The starting design was a nanobody directed at a DUF413 domain-containing protein from Gilvimarinus. In this account, structures and effects on binding were inferred by computation, not measured.

Target sequence: MLPREHYIKQPFYGLSDLNNASDLTSAQMRLIKKHGALITALLNDEVLNPNLADLRLVKIVTNKSAPTTPVEQAWLKFESLREQAATKPTKKLKKTA

Starting nanobody: QVQLVESGGRLVQTGGSLRLSCAASGDTFSIYATGWFRQAPGKEREFVAAIFREDGRTYYADSVAGRFTISRDNAKNTVALQMNSLKPEDTAIYYCAADVPLPGGRYEEYWGQGTQVTVSS

Structure prediction before any mutation:
Amino acid sequence: MLPREHYIKQPFYGLSDLNNASDLTSAQMRLIKKHGALITALLNDEVLNPNLADLRLVKIVTNKSAPTTPVEQAWLKFESLREQAATKPTKKLKKTA
Amino acid sequence: QVQLVESGGRLVQTGGSLRLSCAASGDTFSIYATGWFRQAPGKEREFVAAIFREDGRTYYADSVAGRFTISRDNAKNTVALQMNSLKPEDTAIYYCAADVPLPGGRYEEYWGQGTQVTVSS
Repeated sequence: MLPREHYIKQPFYGLSDLNNASDLTSAQMRLIKKHGALITALLNDEVLNPNLADLRLVKIVTNKSAPTTPVEQAWLKFESLREQAATKPTKKLKKTA
Repeated sequence: QVQLVESGGRLVQTGGSLRLSCAASGDTFSIYATGWFRQAPGKEREFVAAIFREDGRTYYADSVAGRFTISRDNAKNTVALQMNSLKPEDTAIYYCAADVPLPGGRYEEYWGQGTQVTVSS
């Protein structure tokens, strides 16, 4: 486990997993890039010394509850888009010859 | 507005137990989460435990998991921290904090004055 400052400094590359990121605003993409490594570590219970806001984000994301901050809004939208990419029409269509 | 008052800090021996209490007053229905933090001399404040008001979900720092229990006393509008198997490294000022989300994606944190816990060898 490492402190939250370690994860804030880490790059996040998960936007490349999306089929189409056009549903995200430029501000949302910036928040996802900035916070995504920390959010991923929080969701995996890897962060030493989280604050109350971190724990709220974990609760909201795991429960898919109504977000309370722009970071929470951006991440929930990102997770929805990532889920869509994982259940892709392209996966369904790719292997038909 | 929310006011928080901690109580219960004192000197205890290694292996002992202690119960801290955090009494909340004011707009207590706005509280989303209540937590305990601690700060030892020369160290940064660290997270200890938290409880969410809506569903009672709890979180613990690894250093206290299995030894400390956070709970809500519905009758008294208080949050307690039961500390068992105390060690000298648990010596710190313990702070209660409350997280209150606001419209527009903002939030406020409210803090108590702190209560001293000292664990002797």

Numbering is sequential along each chain, with no antibody scheme. The nanobody sat against a target helix and the loop preceding it. Its CDR1 Tyr32 lay on target Arg56. In CDR2, Phe52 covered target Leu55, Arg56 and Lys59, Tyr59 met target Leu55, and Glu54 and Asp55 formed salt bridges with target Lys59. In CDR3, Asp99 touched target Leu52 and paired with target Arg56, while Tyr107 rested on target Ala53. Framework Phe37, Arg45 and Phe47 together engaged target Asn49, Pro50, Leu52 and Leu55.

## Mutant 1: Y32E

The first swap replaced Tyr32, whose ring lay against target Arg56. It was expected to enhance affinity and was carried forward. Glu32 only grazed that arginine, and binder Asp62 came near the like-charged target Asp45. The contacts did not explain the gain.

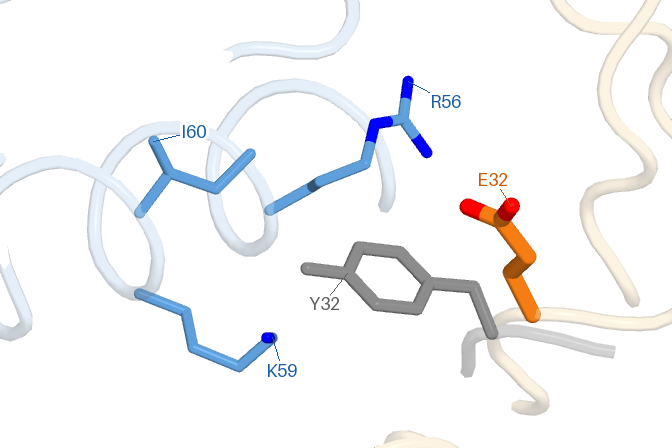
Y32E beside target Arg56, Lys59 and Ile60, with the old side chain gray, the new one orange and target residues blue. Each close-up shows one of several predicted models, with close polar atoms joined by dashes; a bond that most other predictions lack is treated as absent in the text.

## Mutant 2: D99E

Asp99, which touched target Leu52 and paired with target Arg56, was lengthened to glutamate. Expected affinity was essentially unchanged, and the swap was not kept. Glu99 preserved both interactions, suggesting that either acid could reach the arginine.

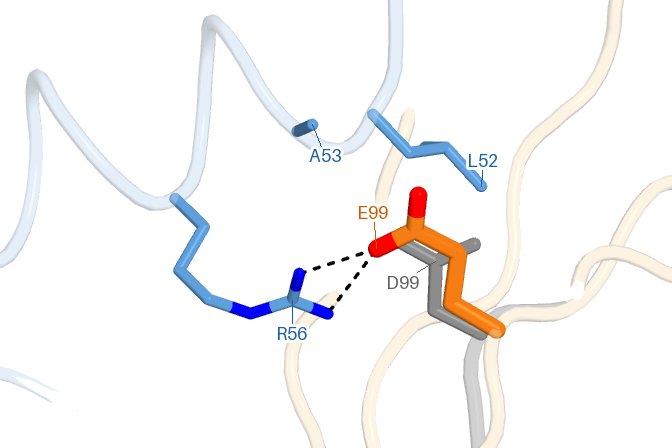
D99E with target Leu52, Ala53 and Arg56.

## Mutant 3: F52E+D99Y

These swaps replaced Phe52, on target Leu55, Arg56 and Lys59, and Asp99, the partner of target Arg56. The pair was expected to reduce affinity sharply. No reliable pose emerged, plausibly because aromatic packing and a salt bridge were removed together.

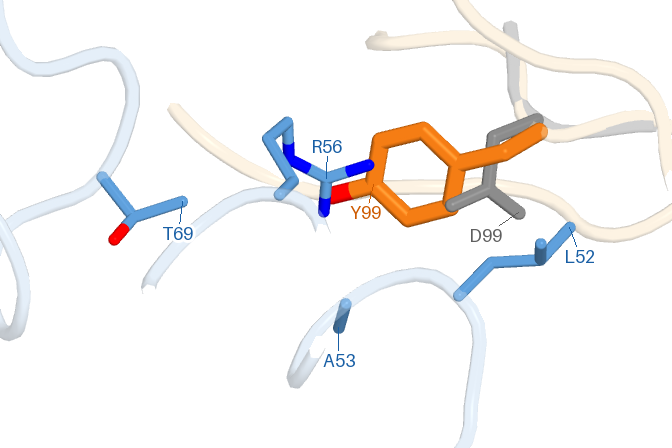
D99Y near target Leu52, Ala53 and Arg56, with the mutant laid onto the earlier pose.

## Mutant 4: E32Y+R57K

Glu32, grazing target Arg56, reverted to tyrosine, and CDR2 Arg57, lying against target Lys59, became lysine. This mutant was expected to enhance affinity and became the best design so far. Tyr32 packed against target Arg56 and Ile60, binder Pro101 reached target Arg56 and Thr68, and Lys57 made no lasting contact. Only R57K now differed from the start, so that swap appeared beneficial, perhaps by moving a positive charge away from target Lys59.

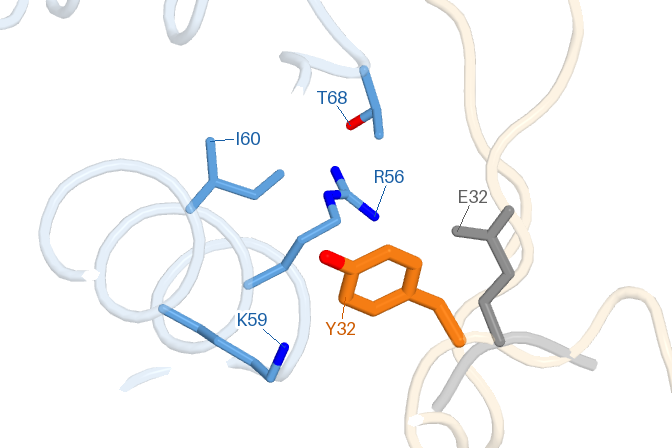
E32Y with target Arg56, Lys59, Ile60 and Thr68.

## Mutant 5: G35Y+Y59I

Gly35 in CDR1 skimmed target Leu52, and Tyr59 rested on target Leu55. Replacing both was expected to reduce affinity greatly. The complex could not be modelled with confidence; crowding at binder position 35 or loss of the Tyr59 ring could have been responsible.

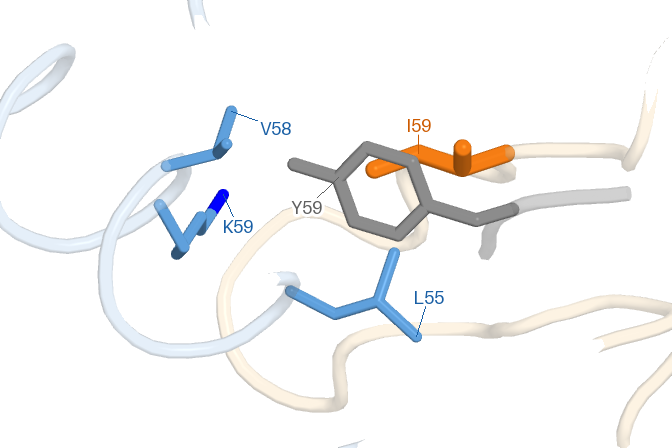
Y59I with target Leu55, Val58 and Lys59.

## Mutant 6: D55S+Y59F

Here Asp55, paired with target Lys59, lost its charge, and Tyr59, on target Leu55, lost its hydroxyl. A large reduction in affinity was expected. The pose became uncertain, possibly through the missing salt bridge, although neither swap was tested alone.

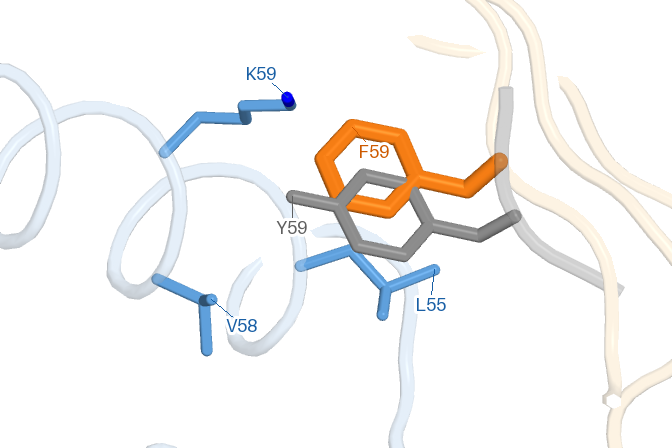
Y59F with target Leu55, Val58 and Lys59.

## Mutant 7: A33I+F52Y

Ala33 in CDR1 hardly reached target Leu52, while Phe52 covered target Leu55, Arg56 and Lys59. Enlarging both was expected to enhance affinity, and the swaps joined R57K in the best design so far. Ile33 packed against target Leu52, Leu55 and Arg56. Tyr52 hydrogen-bonded to the backbone of target Leu55, and binder Tyr59 gained a hydrogen bond to target Asp45. Fuller nonpolar packing and the new polar bonds probably helped, but the swaps could not be credited separately.

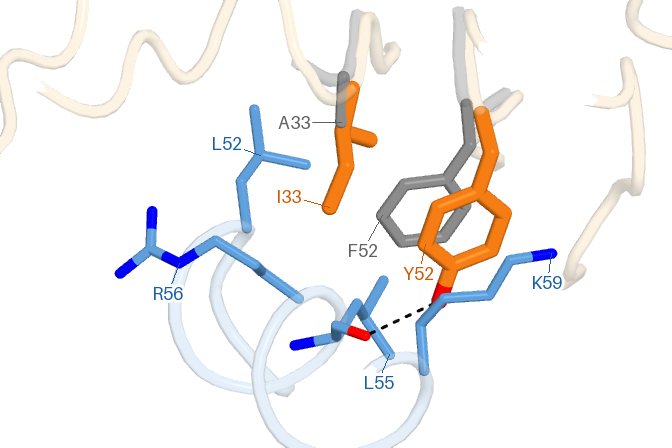
A33I+F52Y with target Leu52, Leu55, Arg56 and Lys59.

## Mutant 8: K57R+Y107V

Lys57, at the fringe of target Lys59, returned to arginine, and Tyr107, on target Ala53 and Arg56, became valine. Affinity was expected to fall steeply. No dependable pose was found. Valine may have been too short to replace the ring, and the earlier benefit of Lys57 was presumably lost too.

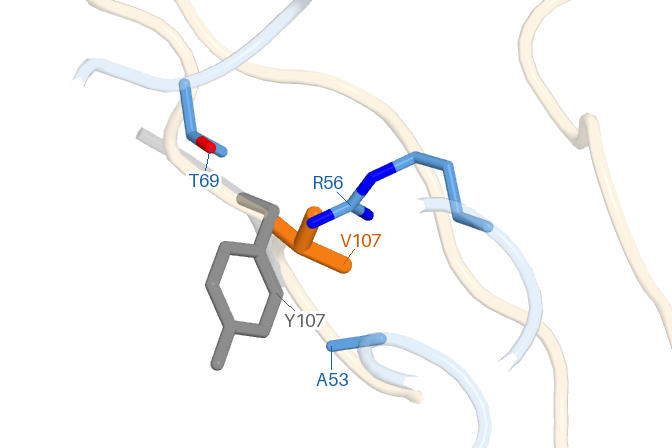
Y107V near target Ala53, Arg56 and Thr69, with the mutant laid onto the earlier pose.

## Mutant 9: Y52F+Y59R

Tyr52 and Tyr59 hydrogen-bonded to the target's Leu55 backbone and Asp45, respectively. Exchanging them was expected to reduce affinity substantially. Arg59 formed a salt bridge with target Asp45, but Phe52 could not make the backbone bond. The new charge pair apparently did not compensate for the lost tyrosines.

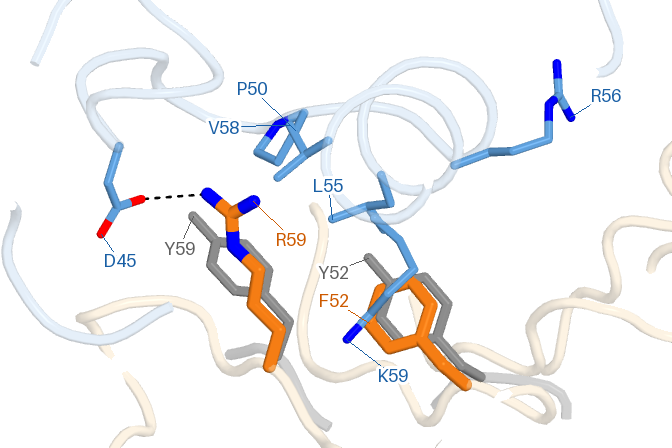
Y52F+Y59R with target Asp45, Leu55 and Lys59.

## Mutant 10: Y32D

Tyr32, now spread across target Arg56, Lys59 and Ile60, became aspartate. This was expected to reduce affinity markedly. Asp32 only brushed target Lys59, and binder Tyr59 lost target Asp45. Glutamate had helped here earlier, so the shorter side chain or the remodelled surroundings probably mattered more than charge alone.

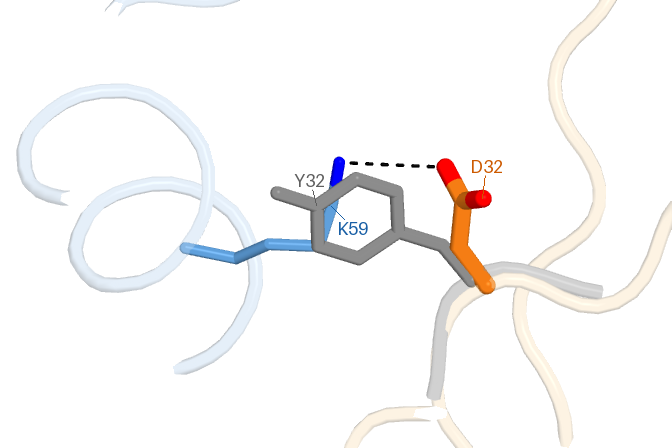
Y32D near target Lys59, with the old binder laid onto the new pose.

## Mutant 11: Y52F+Y107F

Hydroxyls were removed from Tyr52, bonded to the backbone of target Leu55, and Tyr107, on target Ala53 and Arg56. The expected result was a large reduction in affinity. Both rings still packed, but the backbone bond and the target Ala53 contact disappeared, suggesting that at least one hydroxyl mattered.

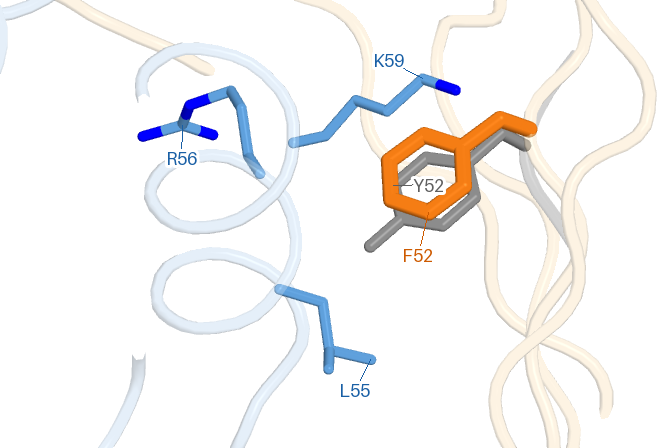
Y52F with target Leu55, Arg56 and Lys59.

## Mutant 12: A98Y+P101W

In CDR3, Ala98 skimmed target Leu52 and Pro101 rested on target Thr68. Making both aromatic was expected to reduce affinity considerably. Tyr98 gained no real packing, Trp101 found no stable partner, and binder Tyr107 left target Ala53. The bulk may have distorted the loop.

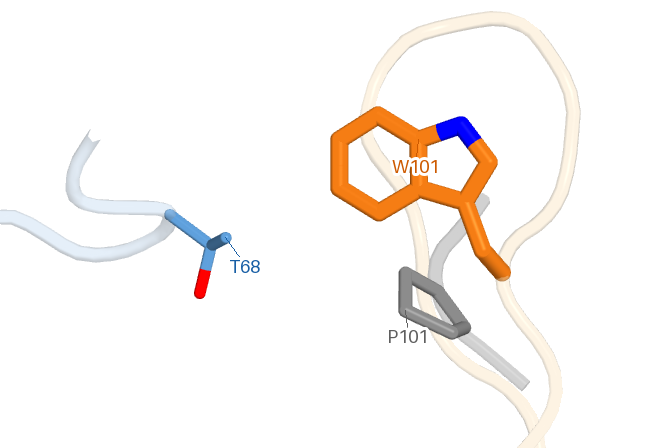
P101W near target Thr68, with the old binder laid onto the new pose.

## Mutant 13: D55P

Proline replaced Asp55, the salt-bridge partner of target Lys59. On its own, this swap was expected to reduce affinity severely. The binder could not be placed reliably, which could reflect the lost charge, strain in CDR2, or both.

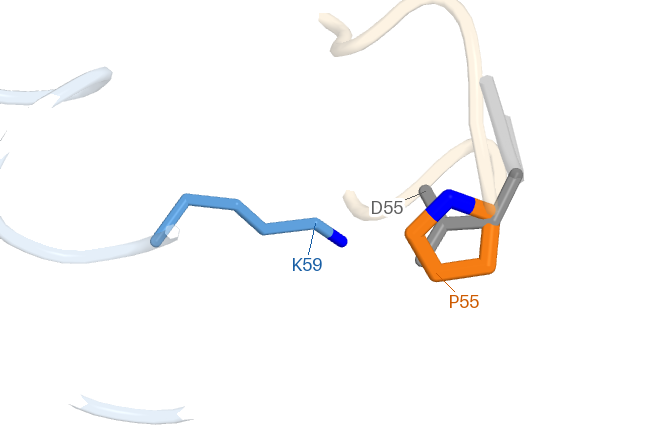
D55P near target Lys59, with the mutant laid onto the earlier pose.

## Mutant 14: G105P

Gly105 in CDR3 lightly touched target Thr68, Thr69 and Pro70. With proline there, expected affinity dropped sharply. Pro105 packed against target Thr69 and Pro70, but binder Tyr59 lost target Asp45. Stiffening the loop may have gained local contact at the expense of the wider fit.

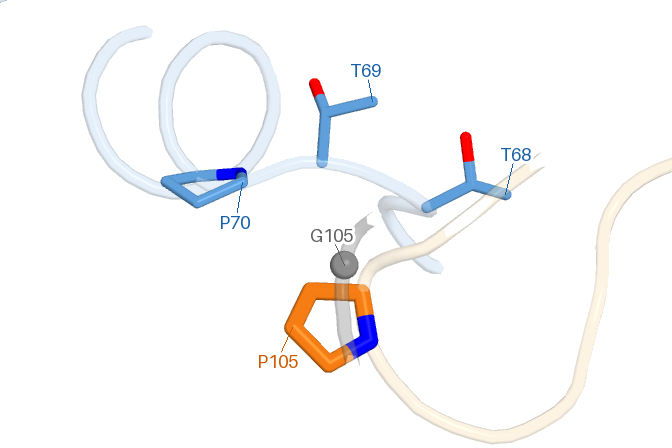
G105P with target Thr68, Thr69 and Pro70.

## Mutant 15: Y52L+Y59Q

Both tyrosines lay on target Leu55, and Tyr59 also bonded to target Asp45. Their replacement was expected to reduce affinity heavily. The pose shifted: Leu52 made a backbone hydrogen bond with target Asn63, Gln59 merely packed on target Asp45, and binder Tyr32 and Ile33 lost contacts. The rings had probably helped position the binder.

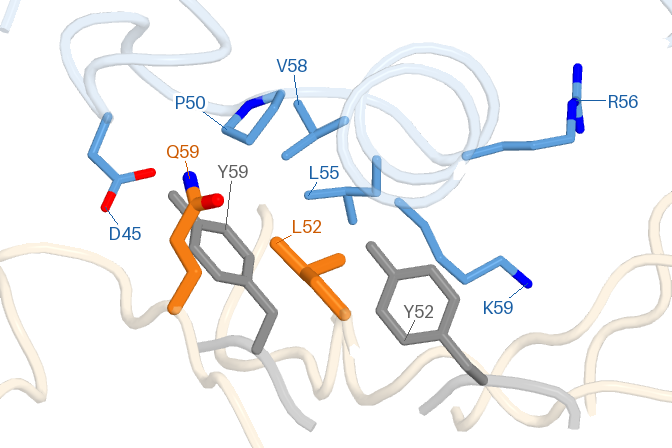
Y52L+Y59Q with target Asp45, Leu55 and Lys59.

## Mutant 16: P101I

Pro101, on target Thr68, became isoleucine. A steep reduction in affinity was expected. Ile101 kept that contact and added target Arg56, yet binder Tyr107 again left target Ala53. As with the tryptophan mutant, this suggested that proline supported the shape of CDR3.

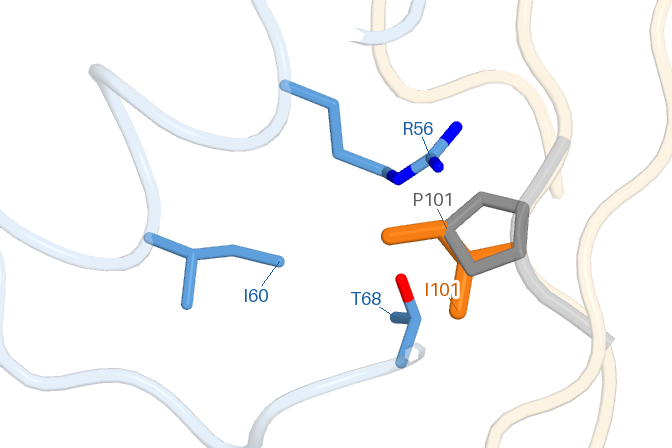
P101I near target Arg56, Ile60 and Thr68, with the old binder laid onto the new pose.

## Mutant 17: D99A+E109T

These swaps neutralized Asp99, paired with target Arg56, and CDR3 Glu109, which skirted target Asn51, Leu52 and Ala53. They were expected to reduce affinity drastically. No trustworthy pose remained. Loss of the salt bridge was a likely cause, consistent with glutamate being tolerated at binder position 99.

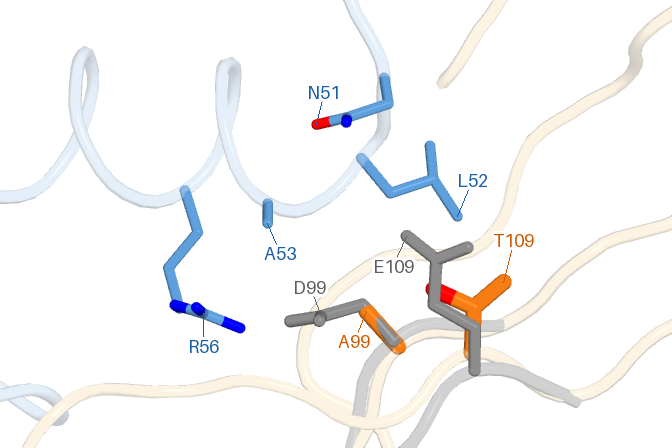
D99A+E109T near target Asn51, Leu52, Ala53 and Arg56, with the mutant laid onto the earlier pose.

## Mutant 18: Y52F+D55S

Tyr52 bonded to the backbone of target Leu55, and Asp55 paired with target Lys59. Changing both was expected to reduce affinity by a wide margin. Phe52 packed only on target Lys59, Ser55 scarcely reached it, and binder Tyr59 lost target Asp45. CDR2 seemed to loosen without these polar anchors.

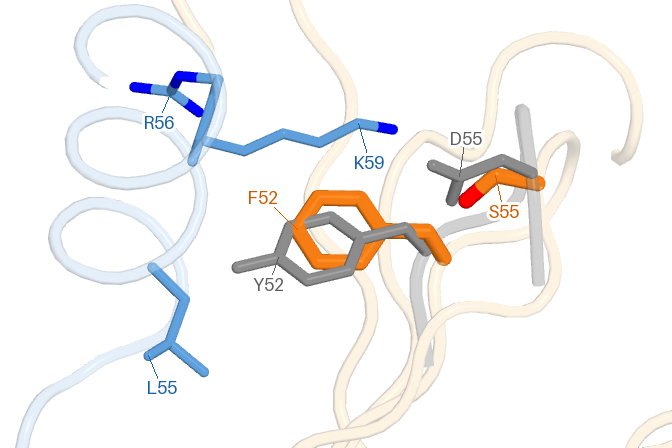
Y52F+D55S with target Leu55, Arg56 and Lys59.

## Mutant 19: G35Y+G105K

Gly35, close to target Leu52, and Gly105, beside target Thr68, Thr69 and Pro70, received large side chains. This was expected to reduce affinity greatly. As in the earlier G35Y mutant, the pose was unresolved, perhaps for lack of room, though that swap was never isolated.

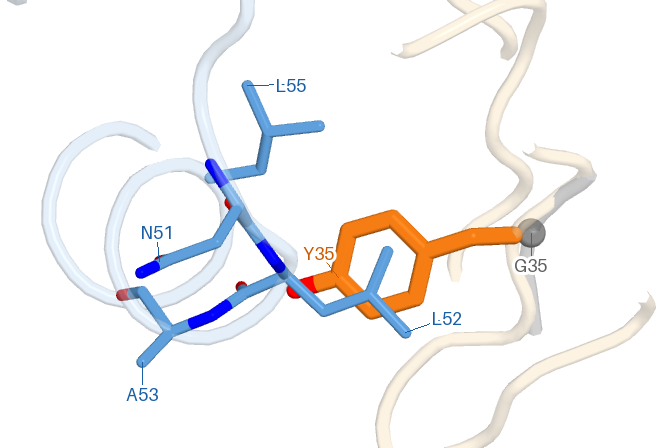
G35Y near target Asn51, Leu52, Ala53 and Leu55, with the mutant laid onto the earlier pose.

## Final design

Mutant 7, carrying A33I+F52Y+R57K relative to the start, was the best overall. Its interface was confidently modelled, and it was expected to enhance affinity greatly over the starting design.

Final sequence: QVQLVESGGRLVQTGGSLRLSCAASGDTFSIYITGWFRQAPGKEREFVAAIYREDGKTYYADSVAGRFTISRDNAKNTVALQMNSLKPEDTAIYYCAADVPLPGGRYEEYWGQGTQVTVSS

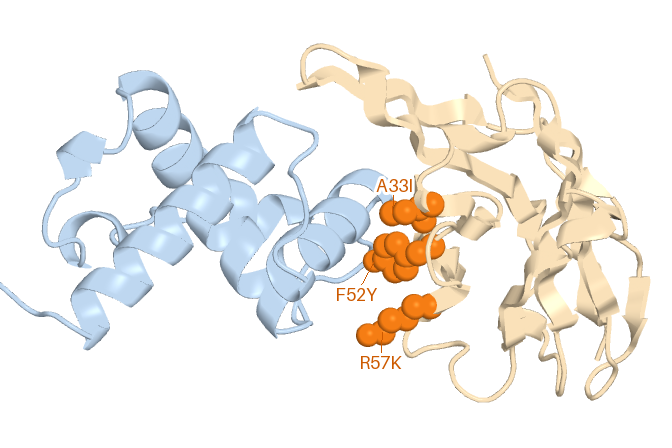
The final complex, with the target pale blue, the binder pale orange and side chains differing from the start as orange spheres.

## What the target favored

The predictions favored nonpolar cover for target Leu52 and Leu55, supplied by binder Ile33, Phe37 and Phe47, and acids at binder positions 55 and 99 facing target Lys59 and Arg56. Aspartate or glutamate served at 99. They also favored tyrosines at binder positions 52 and 59, combining ring packing with hydrogen bonds to the target's Leu55 backbone and Asp45. Binder Tyr32 and Tyr107 flanked target Arg56, and lysine was preferred to arginine at binder position 57.

The predictions disfavored aspartate at binder position 32, replacing binder Pro101 or Gly105, and combinations that removed the acids or tyrosine hydroxyls or added bulk at binder positions 35 or 98. Extra local contact did not improve predicted affinity when it came with a poorer fit elsewhere.